A methionine on one of the target's strands lay near the middle of this site, touched by two helices of the starting binder and the loop between them. The target was a Nudix hydrolase domain-containing protein from Cytophagales, possibly a single domain of it, and the binder was a helical miniprotein of 66 residues.

Target sequence: MKKPNIKKDIIDNFGNRLRTRVNGLLIQDNKLLMIKHQMGNDHWFWNVPGGGMQFGQDAKENLQREFMEETGLGIDVGDYLFVHEFLEPPLHAIELFFEVSQTNGKLEVGIDPELDTNNQVIEEVKFLSIEEIKKIPSHQKHALFGRINSLKDVRIWKGYFNFGNKCIK

Starting binder: MSEVMERLIEKMNELFPKHQERVARFFLSRMRRYAKLGMSEKDFDIALVKAADKLMEELKEEEEAQ

Modelled complex:
Amino acid sequence: MKKPNIKKDIIDNFGNRLRTRVNGLLIQDNKLLMIKHQMGNDHWFWNVPGGGMQFGQDAKENLQREFMEETGLGIDVGDYLFVHEFLEPPLHAIELFFEVSQTNGKLEVGIDPELDTNNQVIEEVKFLSIEEIKKIPSHQKHALFGRINSLKDVRIWKGYFNFGNKCIK
Amino acid sequence: MSEVMERLIEKMNELFPKHQERVARFFLSRMRRYAKLGMSEKDFDIALVKAADKLMEELKEEEEAQ
């Protein structure tokens, strides 16, 4: 049996491809739906529902699937808002953000089918106020939420963002 | 990949040569989370160090129990 080459395995599995991710901003009663991901050892990471696009489904279909899988909610996908480019080699992704509204379903903690049963990381799915979002340490949430002062900001934000290389207006 | 991650890979391969498959699975699993969540490299490194420290404690205990 050959010894694992971890660096090569990472490049082979995650490198040399551009991913597209879709994310939904669901705001109800002045709160944003967010997912708390368990990172282990009393460490968490918060983001909005979403995930990688599957070949053969458009952005709307992918986002509706992700919301049902992760949160139990059916959604209507509204306006496209903005794009964030994520380039942290070997990873490269284009992250699209859409405004969404709930059409049916009951909020529940879902699963990530891309992960094995023993590696499920979704710990909590919860509507957070802007005050609650601001209390989350910056290293425990998507960079977008370190730059937000009001939930209305997500409807005003347009264009292209790359928080690793400063926001380009 | 960050220098933090590269150094952790080297360190853990050296410290736990009998557990190389488990160490490999750990880093691949962490990369899946990184890719899924869109974490910055800095935020990922912080989480990775904490998770790696926990795994190293577990591996040391397992080797002492043998």

Every structure here was computed, and every verdict on binding is a prediction from the modelled interface's score, not a measurement. Each design introduced swaps into the baseline, the best binder up to that point. All swaps were in the binder.

## Design 1: positions 32 and 34

Changing arginine 32 to histidine and tyrosine 34 to glutamate was predicted to diminish binding. Both sat in the second helix. His32 kept the target's Phe14 but no longer reached Leu115, while Glu34 put a charge against Phe86 and Leu91, greasy neighbours that an aromatic ring probably suited better. Either swap could have been responsible.

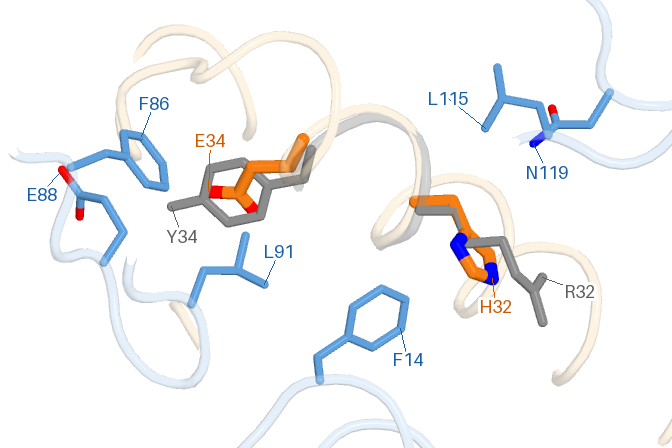
Binder tyrosine 34 to glutamate and arginine 32 to histidine near target Phe14, Phe86, Leu91 and Leu115, with old side chains gray, new ones orange and target residues blue. Only one of the repeated predictions is pictured each time, with dashes for its possible hydrogen bonds; the text counts only contacts that most of the models share.

## Design 2: positions 10 and 20

With glutamate 10 to asparagine and glutamine 20 to tryptophan, the modelled interface deteriorated. In the first helix, a salt bridge to the target's Lys7 became a neutral hydrogen bond. In the second, Trp20 added Lys3 to an existing contact with Pro4. Elsewhere, the binder's Met1 lost its backbone hydrogen bond to the target's Pro89.

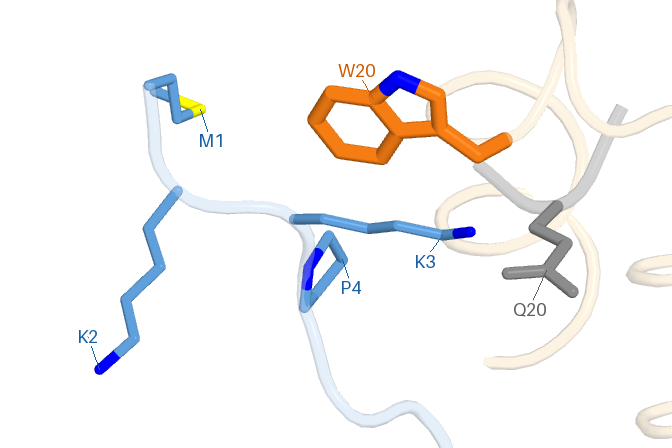
Binder glutamine 20 to tryptophan beside target Lys3 and Pro4.

## Design 3: position 34

Tyrosine 34 to aspartate, made alone, was inferior by the score. Asp34 still touched the target's Leu91 and gained a backbone hydrogen bond to Arg21, but let go of Phe86. A short acid probably covered this hydrophobic patch poorly.

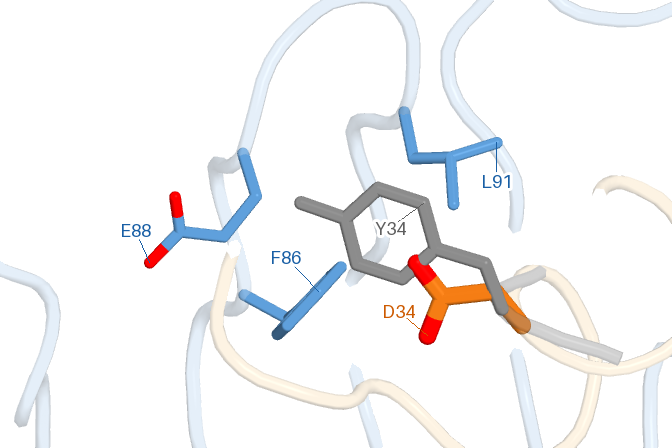
Binder tyrosine 34 to aspartate near target Phe86, Glu88 and Leu91.

## Design 4: position 1

Swapping methionine 1 to aspartate was predicted to diminish binding sharply, and the binder could not be placed reliably. The terminal methionine had rested against the target's Lys7 and Ile10, its backbone bonded to Pro89. Its long nonpolar side chain may have helped anchor that end.

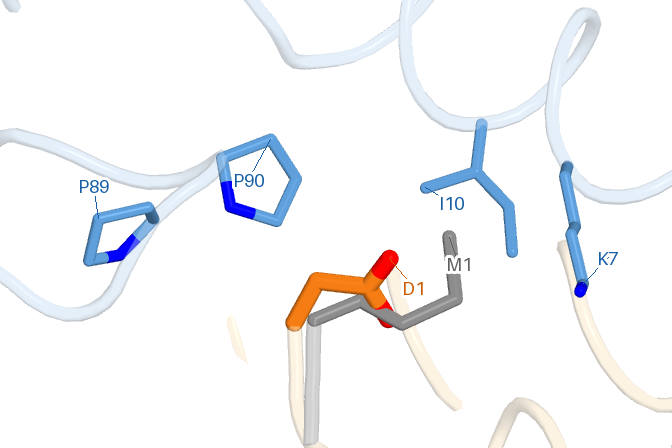
Binder methionine 1 to aspartate, overlaid on the earlier pose, near target Lys7, Ile10 and Pro89.

## Design 5: positions 20 and 41

Glutamine 20 to threonine, paired with glutamate 41 to glycine, was inferior by the score, and its pose was uncertain. Gln20 had touched the target's Pro4, while Glu41 had sat near the like-charged Glu88. Glycine removed that repulsion but may have loosened the third helix.

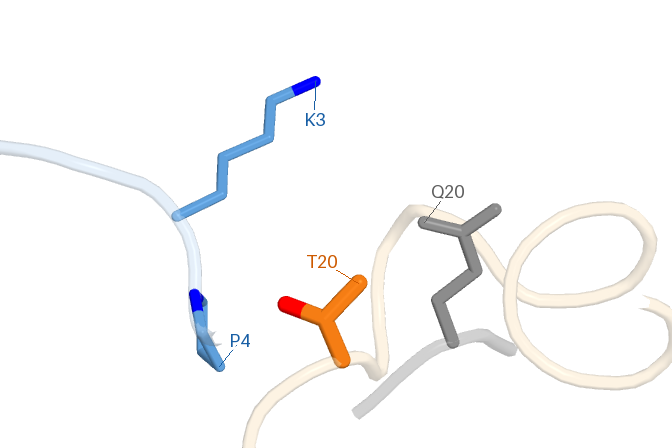
Binder glutamine 20 to threonine beside target Lys3 and Pro4.

## Design 6: position 43

When aspartate 43 to leucine was tried, the modelled interface improved. The aspartate, in the third helix, had touched only the target's His139. Leucine settled against Met39, His43 and Phe45, a largely nonpolar surface that plausibly preferred a hydrocarbon to a charge. The binder's Glu41 also gained a salt bridge to Lys166, although hydrogen bonds to the backbone of target Gln38 and Met39 disappeared. This became the baseline.

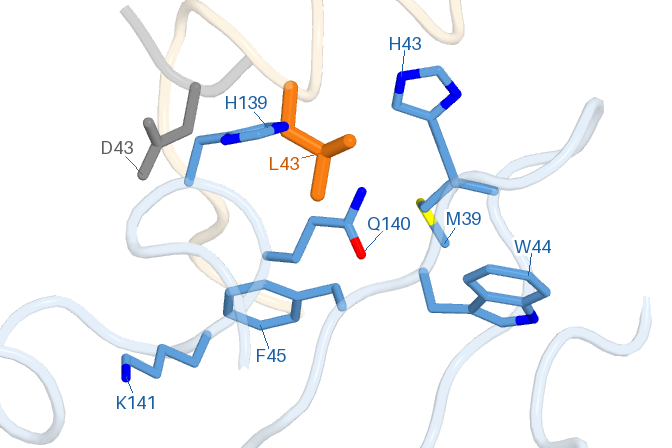
Binder aspartate 43 to leucine among target Met39, His43, Phe45 and His139.

## Design 7: positions 20 and 43

Glutamine 20 to leucine together with leucine 43 to serine left the score about level. Leu20 touched the target's Lys3 and Pro4, as glutamine now did in the baseline. Ser43 traded the hydrophobic patch for a hydrogen bond to the His139 backbone. Both swaps may have been neutral, or they may have cancelled; neither was kept.

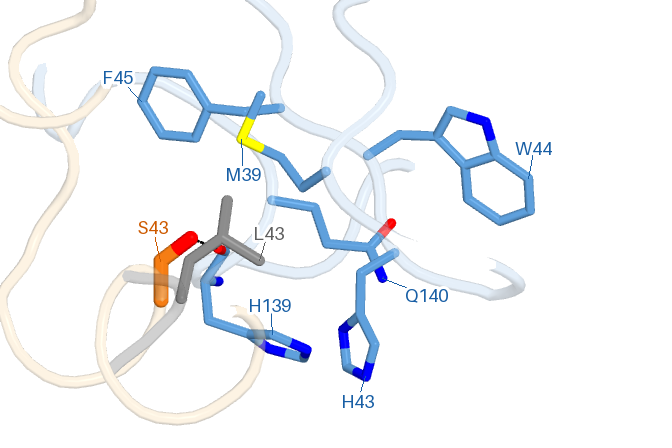
Binder leucine 43 to serine near target Met39, Phe45 and His139.

## Design 8: positions 37 and 43

After leucine 37 to alanine and leucine 43 to asparagine, the modelled interface deteriorated badly. Ala37, late in the second helix, still touched the target's His37 and Phe45 and added Met39, but had little bulk to offer. Asn43 turned to the His139 backbone, much as serine had. Removing both leucines probably left Phe45 poorly covered.

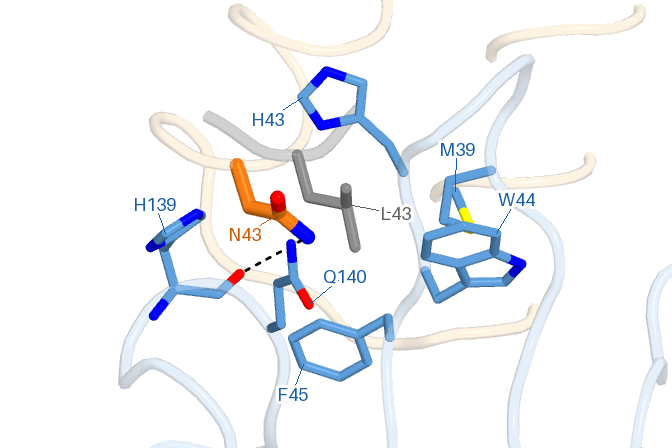
Binder leucine 43 to asparagine near target His43, Phe45 and His139.

## Design 9: positions 36 and 43

Combining lysine 36 to tyrosine with leucine 43 to tyrosine was predicted to diminish binding greatly. Lys36, in the second helix, had formed salt bridges with the target's Asp112 and Glu114; tyrosine made only a backbone hydrogen bond to Arg21. Tyr43 left Met39 and hydrogen-bonded to Gln140 and the Trp44 backbone. Losing the charge pairs was a plausible cost, though not an isolated one.

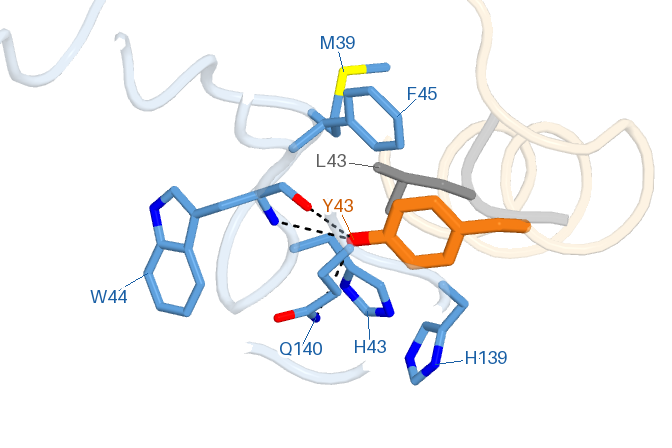
Binder leucine 43 to tyrosine among target Trp44, Phe45, His139 and Gln140.

## Design 10: positions 28 and 43

Leucine 28 to tyrosine, alongside leucine 43 to tyrosine, was far inferior by the score. In mid second helix, Tyr28 moved off the target's Asp9 and Ile10 onto Asn13 and Phe14. Tyr43 again reached Trp44 and Gln140, while the binder lost its links to Pro89 and Lys166. The larger rings may have nudged the helices out of place.

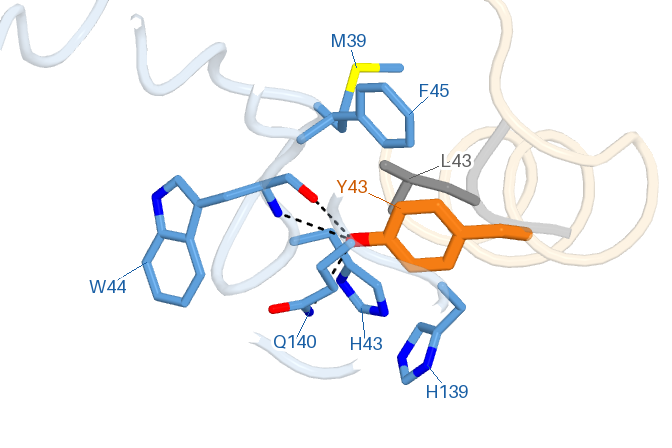
Binder leucine 43 to tyrosine near target His43, Trp44 and Gln140.

## Design 11: positions 28 and 37

The modelled interface deteriorated severely with leucine 28 to lysine and leucine 37 to glycine, and no dependable pose emerged. These leucines had covered the target's Asp9 and Ile10, and His37 and Phe45, respectively. A charge at one and no side chain at the other presumably weakened two hydrophobic footholds at once.

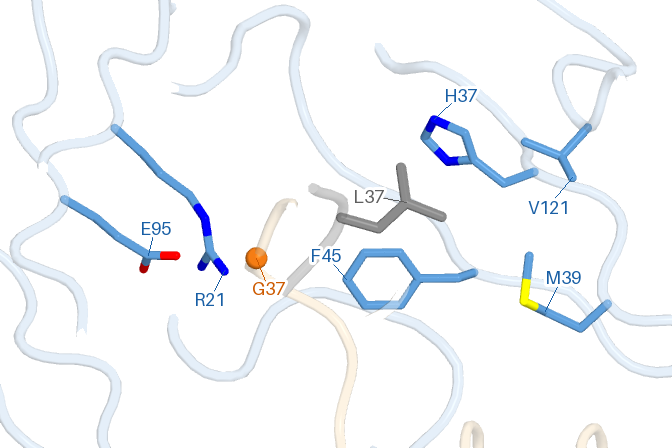
Binder leucine 37 to glycine, overlaid on the earlier pose, near target His37, Met39 and Phe45.

## Design 12: position 41

Shortening glutamate 41 to aspartate was predicted to diminish binding. The salt bridge to the target's Lys166 vanished, while the acid stayed close to Glu88. Being one carbon shorter apparently cost the attraction without relieving the repulsion.

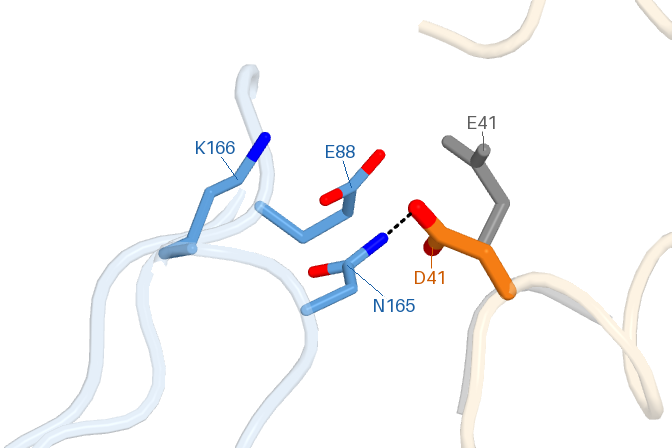
Binder glutamate 41 to aspartate near target Glu88 and Lys166.

## Design 13: positions 20 and 38

Glutamine 20 to tyrosine plus glycine 38 to valine made no appreciable difference to predicted binding. Tyr20 kept the target's Pro4 but lost Lys3. Val38, in the loop after the second helix, packed against Arg21 and Phe86, which glycine had only grazed, but the salt bridge to Lys166 broke. The baseline stayed.

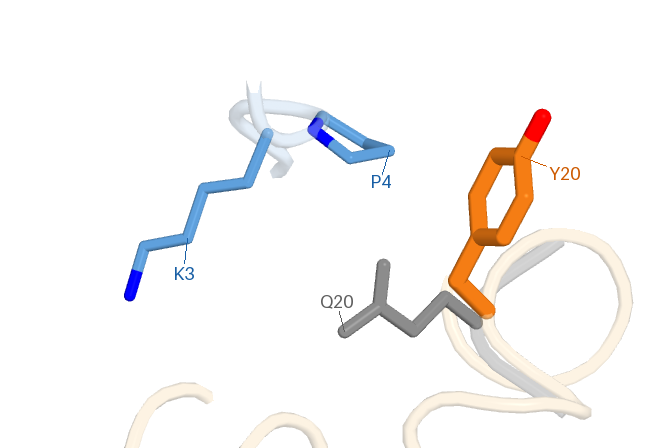
Binder glutamine 20 to tyrosine beside target Lys3 and Pro4.

## Design 14: positions 13 and 20

Asparagine 13 to glutamate with glutamine 20 to leucine was superior by the score. Glu13, in the first helix, lay against the target's Ile6, which asparagine had scarcely reached. Leu20 kept Lys3 and Pro4, perhaps matching their hydrocarbon surfaces better, and the binder's Arg32 gained a salt bridge to Asp116. Credit could not be divided, and both swaps joined the baseline.

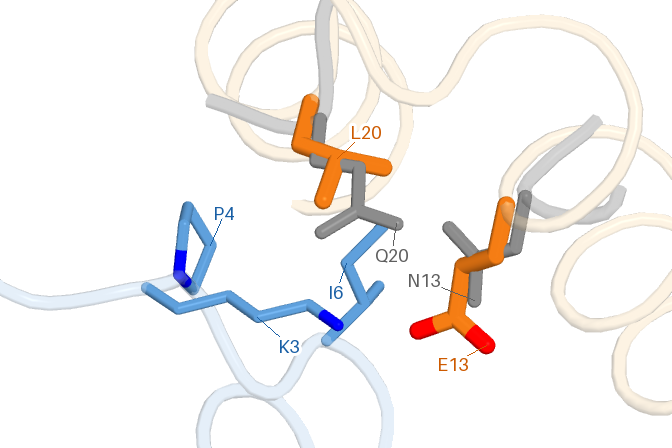
Binder glutamine 20 to leucine and asparagine 13 to glutamate along target Lys3, Pro4 and Ile6.

## Design 15: positions 20 and 43

Leucine 20 to alanine and leucine 43 to phenylalanine were together predicted to diminish binding. Ala20 lost the target's Lys3. Phe43 added Trp44 and Gln140 to leucine's contacts, but the second helix lost links to Ile6, Asp116 and Asn119. Wider contact at one spot may have come at the expense of fit elsewhere.

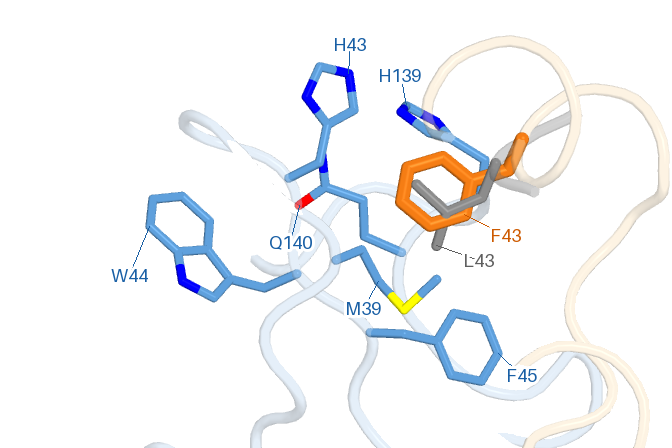
Binder leucine 43 to phenylalanine among target Met39, Trp44, Phe45 and Gln140.

## Design 16: position 21

Glutamate 21 to valine proved far inferior by the score, with no trustworthy pose. Glu21 had made no consistent contact with the target, so contacts did not explain this. Valine, a poor helix former, may have unsettled the second helix.

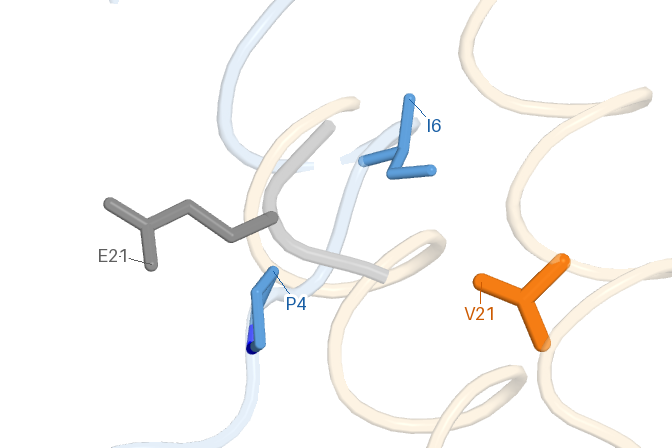
Binder glutamate 21 to valine, overlaid on the earlier pose, with target Pro4 and Ile6.

## Design 17: positions 1 and 34

With methionine 1 to isoleucine and tyrosine 34 to methionine, the modelled interface deteriorated. Ile1 kept the target's Lys7 and Ile10 and gained Pro90, but lost Ile11 and the backbone bond to Pro89. Met34 held Leu91 and added Glu88. Both replacements were nonpolar, suggesting that shape mattered too.

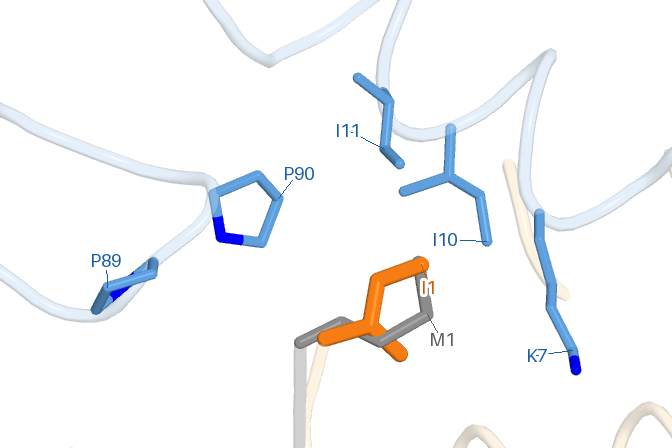
Binder methionine 1 to isoleucine near target Ile10, Ile11, Pro89 and Pro90.

## Design 18: positions 10 and 35

Glutamate 10 to aspartate, made with alanine 35 to glutamate, was predicted to boost binding. Asp10 preserved the salt bridge to the target's Lys7. Glu35, in the second helix, retained alanine's contacts with Phe14, Leu91 and Arg21 while adding salt bridges to Arg17 and Arg19. Those new charge pairs seemed the likelier cause, though neither swap was tested alone. Both were kept.

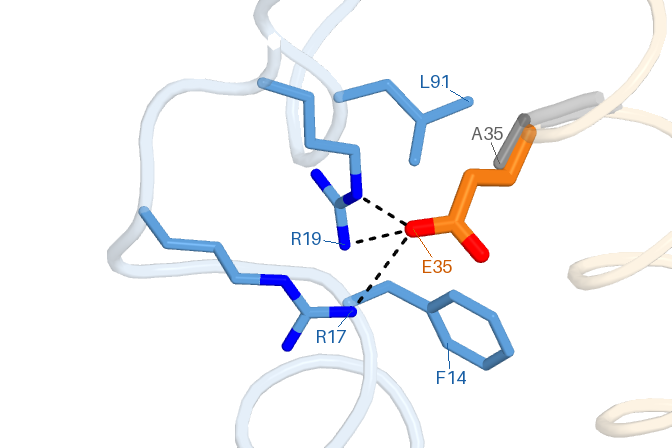
Binder alanine 35 to glutamate among target Phe14, Arg17, Arg19 and Leu91.

## What the predictions favored

Design 18 was the best overall, far superior to the start by the score and confidently posed. It carried Asp10, Glu13, Leu20, Glu35 and Leu43.

Final binder: MSEVMERLIDKMEELFPKHLERVARFFLSRMRRYEKLGMSEKLFDIALVKAADKLMEELKEEEEAQ

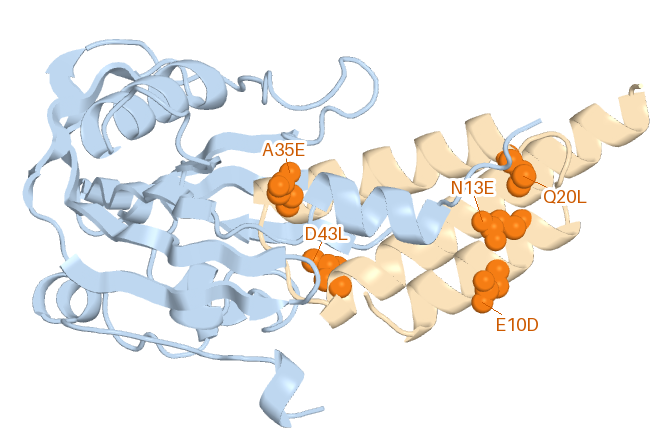
The final complex, with the target pale blue, the binder pale orange and side chains that differ from the start as orange spheres.

The predictions favored nonpolar cover over two target surfaces. Binder Met1, Leu28, Met31 and Tyr34 lay across Ile10, Phe14 and Leu91, while binder Leu37, Met39 and Leu43 covered the target's Met39 and Phe45. Leucine at 43 was the only gain traced to a single swap, although serine there was tolerated alongside Leu20.

Around that core, the favored binder paired opposite charges: an acid at 10 for the target's Lys7, Glu35 for Arg17 and Arg19, Lys36 for Glu66, Glu70, Asp112 and Glu114, and a full-length glutamate at 41 for Lys166. Glu13 and Leu20 extended the packing along target Lys3, Pro4 and Ile6.

The predictions argued against acids at binder positions 1 and 34, aspartate at 41 and valine at 21. With less certainty, because those swaps came in pairs, they also disfavored aromatic rings at 43, shrinking Leu37, and replacing Leu28 or Lys36.